# Mutating a nanobody against a cupin protein

The target is a cupin type-2 domain-containing protein.

Target sequence: MQIDPRTPTTKNPPEQFTGDVWLDPIASPRDEGQRMIVAKVRFAPGARTAWHSHALGQTLHITQGVAWVQPRGQEKVEATAGQTLYCPPGEEHWHGATPDSFMEHIAMLDAADDPATTTTWLEHVNDEDYRAVLRPPG

Starting nanobody (VHH), numbered sequentially along the chain: QLQLVESGGGLVQAGGSMRLSCAASGTIFQLALGWHRQAPGKQRELVAKIFAGRTTIDDSVKGRFTISRDNTKNTVYLQMNSLKVEDTAVYYCAAWPIFFNGTYYWGQGTQVTVSS

Predicted structure:
Amino acid sequence: MQIDPRTPTTKNPPEQFTGDVWLDPIASPRDEGQRMIVAKVRFAPGARTAWHSHALGQTLHITQGVAWVQPRGQEKVEATAGQTLYCPPGEEHWHGATPDSFMEHIAMLDAADDPATTTTWLEHVNDEDYRAVLRPPG
Amino acid sequence: QLQLVESGGGLVQAGGSMRLSCAASGTIFQLALGWHRQAPGKQRELVAKIFAGRTTIDDSVKGRFTISRDNTKNTVYLQMNSLKVEDTAVYYCAAWPIFFNGTYYWGQGTQVTVSS
Repeated sequence: MQIDPRTPTTKNPPEQFTGDVWLDPIASPRDEGQRMIVAKVRFAPGARTAWHSHALGQTLHITQGVAWVQPRGQEKVEATAGQTLYCPPGEEHWHGATPDSFMEHIAMLDAADDPATTTTWLEHVNDEDYRAVLRPPG
Repeated sequence: QLQLVESGGGLVQAGGSMRLSCAASGTIFQLALGWHRQAPGKQRELVAKIFAGRTTIDDSVKGRFTISRDNTKNTVYLQMNSLKVEDTAVYYCAAWPIFFNGTYYWGQGTQVTVSS
């Protein structure tokens, strides 16, 4: 057992994000057979990812604030602290904070065999899609 | 900014062994890591990569080269055995982030020269 050293928070790049977004690593594969990648990600108000997909899927657990999330071709949905979202392998989506507050989530995913193919980043989310009407809670 | 510094290169006789090291200025925890080489007049090519305990080794060096990492020292290694004259090249350490399409981080390179 070991306690990992603290790592500095990094700012996520504008090529894949709109607004200010920060990442803190939590877990990465350490031995053969492990694939798990976990990070804490914090979004400033109005900030969001570009459209993207994960080869082996992604689970998001909201820890603070309110997230907006939209799968491609579907209506935008809202998730709050304590909720967990699952994005299946290959599903294009985006997520981010609302215009009014910070949002923080834990991101959990499996690394692909070729780690460069783990995430496919697409176009930025324009303001029209970002402000689109939410799907009512079901 | 992550910085990568290679060491361990130099002159070695054919059939010999050499170990390259690459020290990172920060954590390599969520990075994929690899070694590339560029021989005179050739394009830079992947030699070996490691992520998640899995390794990929180029066929031209399979069975002779081994890649490993030490996350507590933020260091990646290339063990080169049974060296051949055609392994002569500048060897570059590389790292890239997993969560997003990031720029590769490259070291300055270290020369390996294999003499017959």

Structures and outcomes here are computed, not measured, with each mutation's effect inferred from how a structure prediction model rates the interface.

1. The first design combines F51→L in the binder's CDR2 with F100→L in CDR3, and it ranks level with the starting nanobody. Both mutations exchange an aromatic ring for a smaller, branched side chain that is still hydrophobic. Neither binder can be placed reliably on the target, so contacts cannot explain the result. The starting nanobody remains the running best.

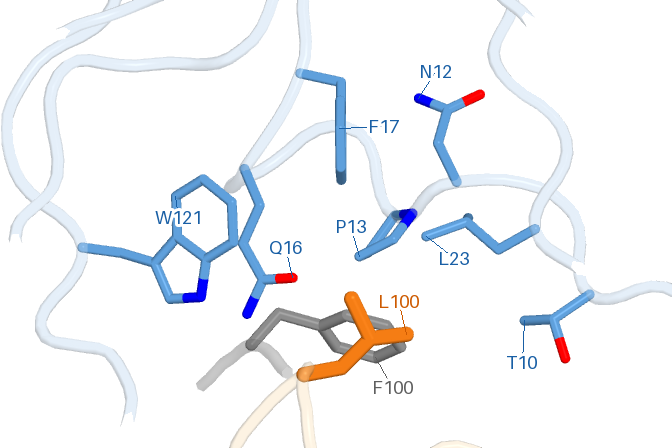
Binder mutation F100→L, with the old side chain in gray, the new one in orange and target residues including T10, P13, L23 and W121 in blue. These views use one predicted model apiece and draw its polar contacts as dashes; some don't hold up in repeat predictions, and the text doesn't count them.

2. With A52→V in CDR2 and F99→S in CDR3, the design scores below the running best. Valine adds bulk close to the backbone, while serine replaces a large nonpolar ring with a small hydroxyl group. Either could be responsible, and the binder's placement is still too uncertain to say which. Neither mutation is kept.

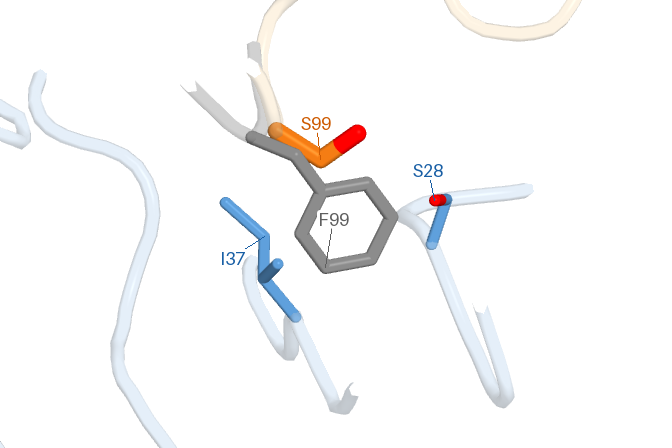
F99→S with target S28 and I37, the old binder laid onto the new pose.

3. Pairing R54→L in CDR2 with F100→T in CDR3 gives a design that ranks worse than the running best. One loop loses a positive charge and the other an aromatic ring. With no dependable model of the complex, the decline cannot be traced to a contact. The starting sequence stands.

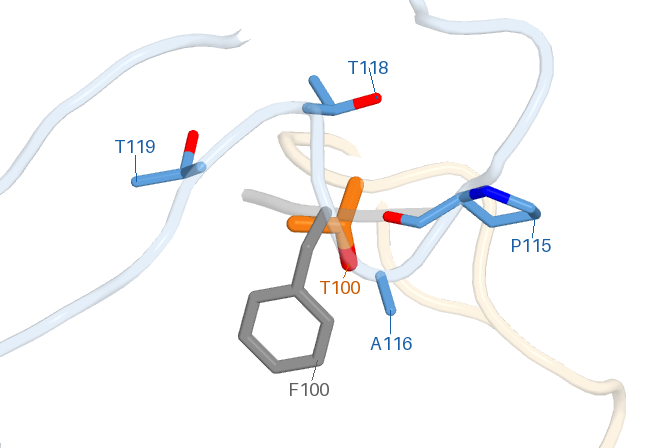
F100→T with target P115, A116, T118 and T119, the old binder superimposed on the new pose.

4. This design carries F29→W in CDR1 and N101→S in CDR3, and it scores above the running best. The binder now takes a defined position on the target. Its W29 lies against the target loop residues D4 and R30, and its S101 forms a hydrogen bond with W121 on a target strand. The broad indole ring and the short polar serine may help settle their respective loops, but their effects cannot be separated. Both are carried forward.

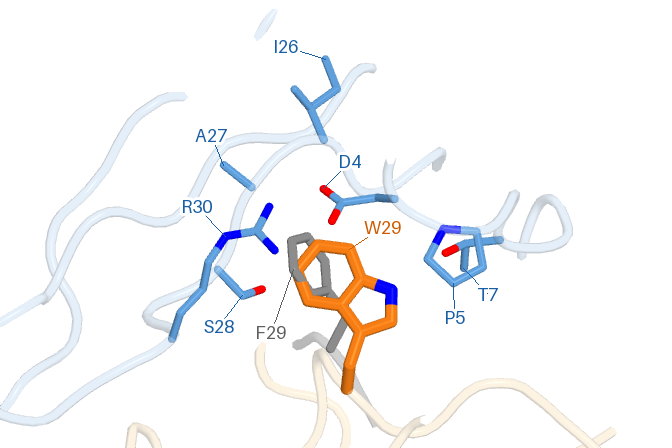
F29→W among target D4, P5, T7, S28 and R30.

5. A single mutation in CDR1, Q30→N, leaves the ranking essentially unchanged. The binder's glutamine rests against P25 on a target strand, and asparagine does the same. Shortening the side chain by one carbon while keeping its amide seems to make little difference to that contact. The running best keeps Q30.

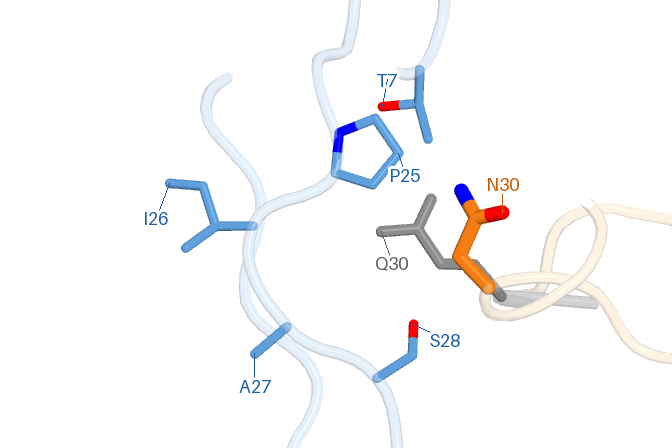
Q30→N beside target T7 and the stretch from P25 to S28.

6. The mutations Q30→H in CDR1 and F100→Y in CDR3 produce a design that ranks better than the running best. Binder H30 keeps the contact with target P25 and also reaches T7. Binder F100 lay against target T10, N12 and P13; tyrosine stays against N12 and P13, meets L23 and forms a hydrogen bond with T10. Both new side chains combine a flat ring with a polar group, which plausibly suits a surface where prolines sit among polar residues. Elsewhere, binder W29 gains contact with target T7 and P25 and a hydrogen bond to the backbone of P5, while binder A52 loses a backbone hydrogen bond with target E32. The two mutations enter the running best together.

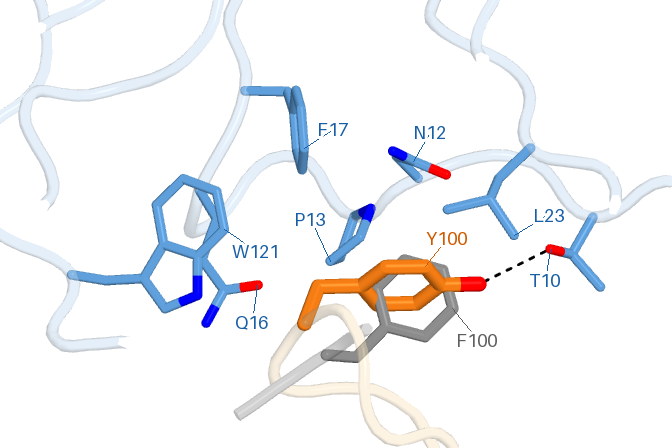
F100→Y with target T10, N12, P13, L23 and W121.

7. When K49→E and A52→K are made together in CDR2, the design scores far below the running best. Binder K49 had formed a salt bridge with target D114, and binder A52 had sat against target P29. After the change, the binder no longer has a reliable placement. Glutamate would put a negative charge near D114, and a long lysine may fit poorly where alanine lay close to the target loop. Either effect, or both, could account for the fall. K49 and A52 are retained.

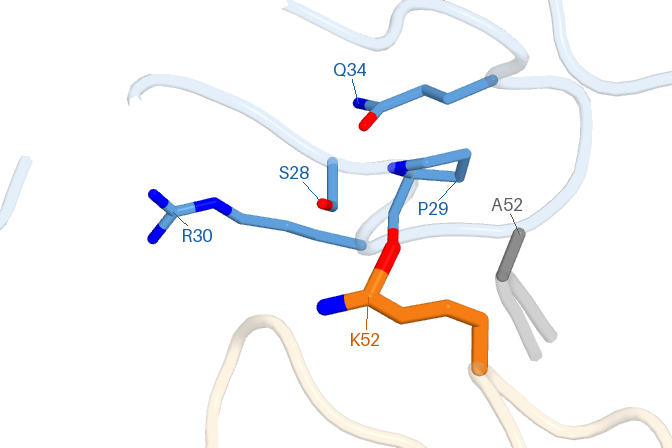
A52→K near target S28, P29, R30 and Q34.

8. The next design changes only W29→I in CDR1, and it ranks better than the running best. Tryptophan spread across target D4, T7, P25 through S28, and R30, with a hydrogen bond to the backbone of P5. Isoleucine covers a smaller patch made of D4, P5 and R30. Meanwhile its binder neighbor H30 comes into contact with target A27 and S28 and forms a hydrogen bond with S28. A reasonable inference is that the compact side chain frees surface that histidine uses better, so a residue's own spread of contacts can be a poor guide to its value. I29 is carried forward.

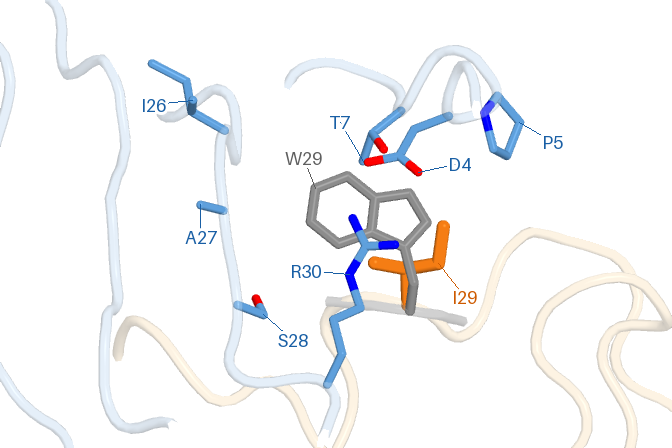
W29→I with target D4, P5, T7, A27, S28 and R30.

9. Two CDR3 mutations, W96→L and G102→T, lift the design above the running best. Neither original residue held a consistent contact with the target. Binder L96 now lies against P115 and A116 in a target helix, a nonpolar patch that matches leucine's chemistry, while binder T102 only grazes target Q16 and A116. Binder S101 loses a backbone hydrogen bond to Q16. The gain could come from the new packing, from removing the bulky tryptophan or from threonine stiffening the loop. Both mutations are kept.

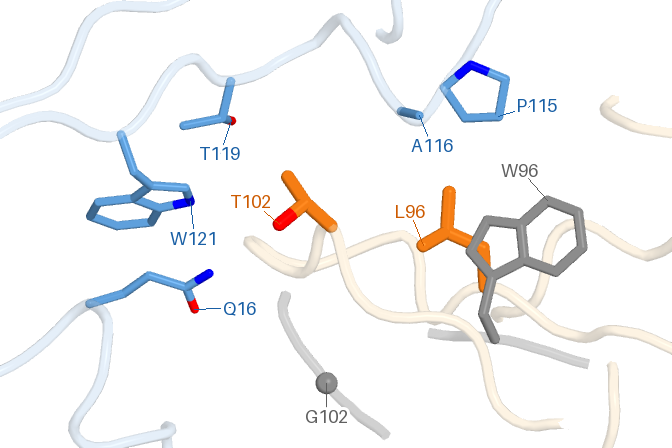
W96→L and G102→T with target Q16, P115, A116, T119 and W121.

10. A design with I29→D in CDR1 and L96→V in CDR3 ranks worse than the running best. Valine preserves leucine's contacts with target P115 and A116, but aspartate keeps none of isoleucine's with D4, P5 and R30. Binder H30 also loses its packing against target T7, A27 and S28. New contacts from binder T102 to target T119 and from binder Y104 to target A116 evidently do not compensate. Because the losses cluster in CDR1, the aspartate is the likelier cause, perhaps through repulsion from target D4 and the cost of burying a charge. Both mutations are dropped.

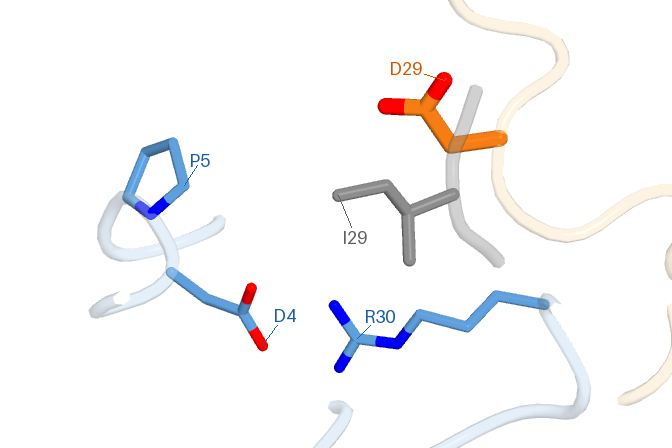
I29→D with target D4, P5 and R30.

11. On its own, L96→G in CDR3 scores about the same as the running best. Glycine gives up the contacts with target P115 and A116, and the binder shifts. Its F51 leaves target P29 and A111 and meets T118, its I29 leaves D4, and its R54 and P97 meet D113 and T10, respectively. The new contacts may offset the lost ones. Leucine's packing thus appears dispensable, which suggests that the gain in design 9 owes something to losing tryptophan or adding threonine. The running best keeps L96.

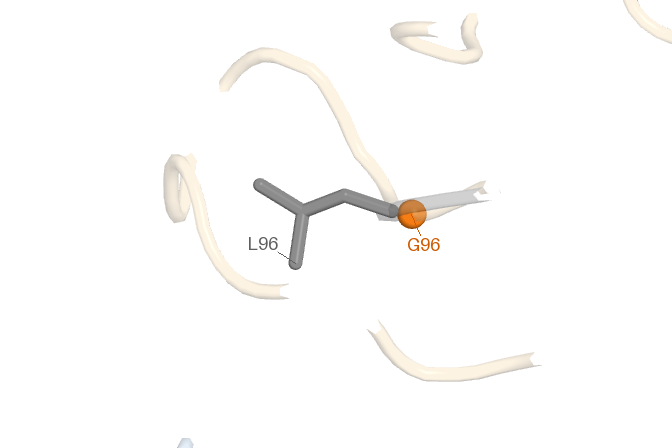
L96→G, with the old binder laid onto the new pose and no target residue near enough to draw.

12. Combining R54→K in CDR2 with F99→M in CDR3 makes no appreciable difference to the ranking. Binder R54 sat near the similarly charged target R35, whereas lysine makes no lasting contact, and the adjacent binder G53 gains a backbone hydrogen bond with target R30. Methionine covers the same target residues as phenylalanine: L23, P25, I37, V38 and A39. This hydrophobic patch, formed largely by strands, seems to accept a nonpolar side chain without an aromatic ring. Neither mutation is adopted.

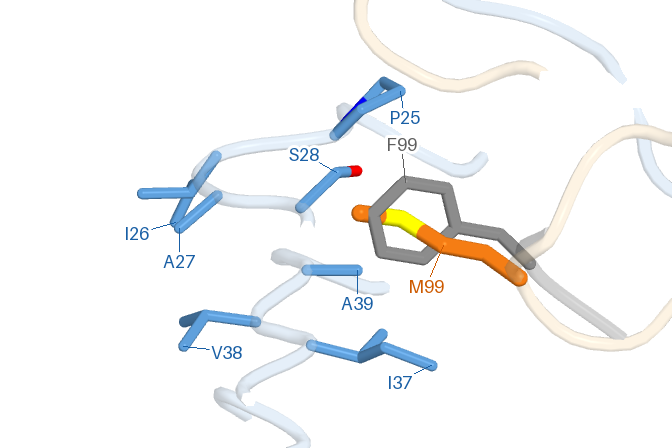
F99→M with target P25, I37, V38 and A39.

13. With F51→V in CDR2 and Y100→R in CDR3, the design ranks far worse than the running best. Binder F51 spanned target P29, A111 and P115, but valine reaches only P115. At binder position 100, the contact with target L23 gives way to contacts with N12 and P13. One mutation thus removes a bridge between separate target segments, and the other puts a charge where a ring met a hydrophobic residue. Both are plausible costs, and neither mutation is kept.

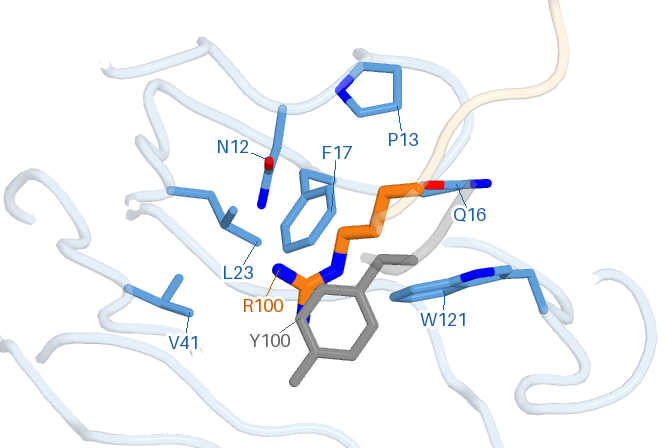
Y100→R among target N12, P13, Q16, L23 and W121.

14. This design introduces L31→Y in CDR1 and F99→I in CDR3, and it scores above the running best. Binder I99 holds on to target L23, I37 and A39 while giving up P25 and V38. Binder H30 gains target I26 and binder I98 gains P29, although binder I29 loses P5 and R30. A compact, branched side chain may fit the hydrophobic patch in a way that lets nearby residues settle closer. Position 31 has no persistent target contact before or after, but an indirect effect of tyrosine on loop shape remains possible. Both mutations join the running best.

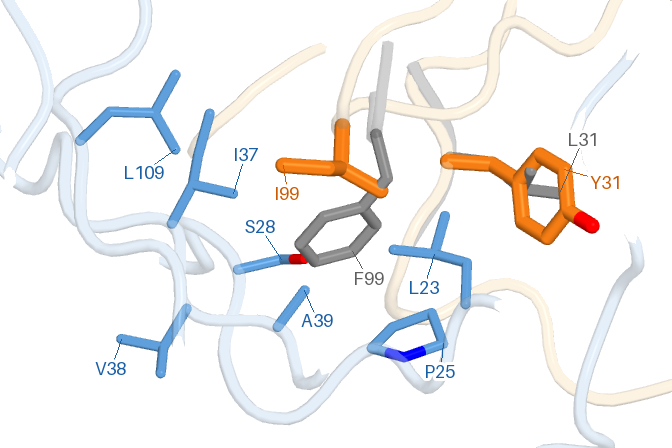
F99→I and L31→Y with target L23, P25, I37, V38 and A39.

15. The mutations I29→F in CDR1 and F51→M in CDR2 put the design far below the running best. Binder F29 touches target P5 and R30 in addition to isoleucine's partner D4, while M51 keeps P115 but loses P29 and A111. Binder A32, A52 and I99 gain contacts with target P115, R30 and L109, respectively, without rescuing the design. The loss at position 51 repeats that of design 13, suggesting that the ring's reach matters. However, F29 also restores a bulky aromatic residue where isoleucine outranked tryptophan, so it may share responsibility. Both are discarded.

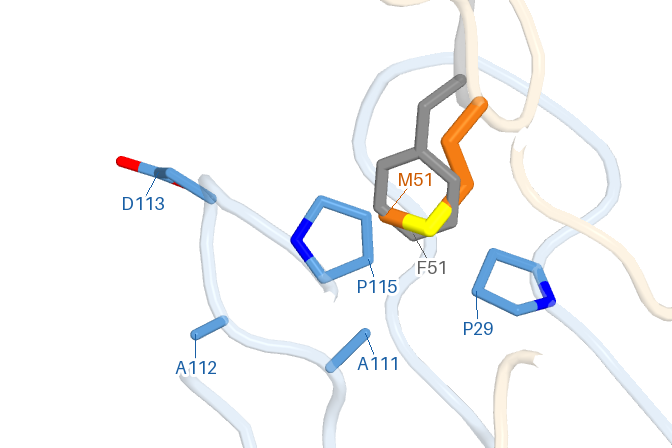
F51→M with target P29, A111, A112, D113 and P115.

Design 14 is the best overall. It ranks far better than the starting nanobody and has a confidently predicted interface. Relative to the start, it carries F29→I, Q30→H, L31→Y, W96→L, F99→I, F100→Y, N101→S and G102→T.

Final sequence: QLQLVESGGGLVQAGGSMRLSCAASGTIIHYALGWHRQAPGKQRELVAKIFAGRTTIDDSVKGRFTISRDNTKNTVYLQMNSLKVEDTAVYYCAALPIIYSTTYYWGQGTQVTVSS

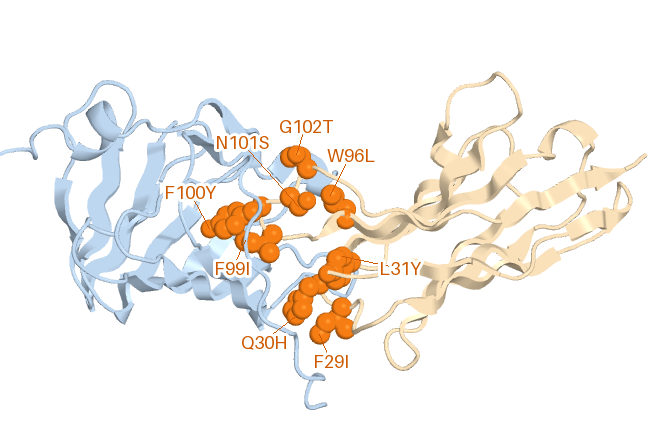
The whole final complex, with the target in pale blue, the binder in pale orange and side chains that differ from the start as orange spheres.

Against this target, the predictions favor a CDR3 that covers the hydrophobic strand surface with nonpolar side chains. In the final model, binder I99 meets target L23, I37 and A39, and binder I98 meets P29 and I37. Position 100 appears to suit a ring with a polar tip: tyrosine lies against target L23, H54 and W121 and forms a hydrogen bond with Q58, along with backbone hydrogen bonds to Q16 and W121. Position 96 is less demanding, since glycine ranks level with leucine.

In CDR1, the predictions favor a compact hydrophobic residue at 29, leaving room for H30 to lie along target P25 through S28 and form hydrogen bonds with T7 and S28. In CDR2, they favor F51 bridging target P29, A111 and P115, followed by the small A52 and G53, whose backbones pair with target E32 and R30. Positive charges at binder positions 49 and 54 appear to suit the target's acidic loop, given the modelled salt bridges from K49 to D114 in an earlier design and from R54 to D113 in the final one.

The predictions argue against an acidic or bulky aromatic residue at 29, an acidic one at 49, valine or methionine at 51, a larger side chain at 52, leucine at 54, serine at 99, and threonine or arginine at 100. Most of these cautions come from paired mutations, so they are less certain than the directly isolated preference for isoleucine over tryptophan at 29.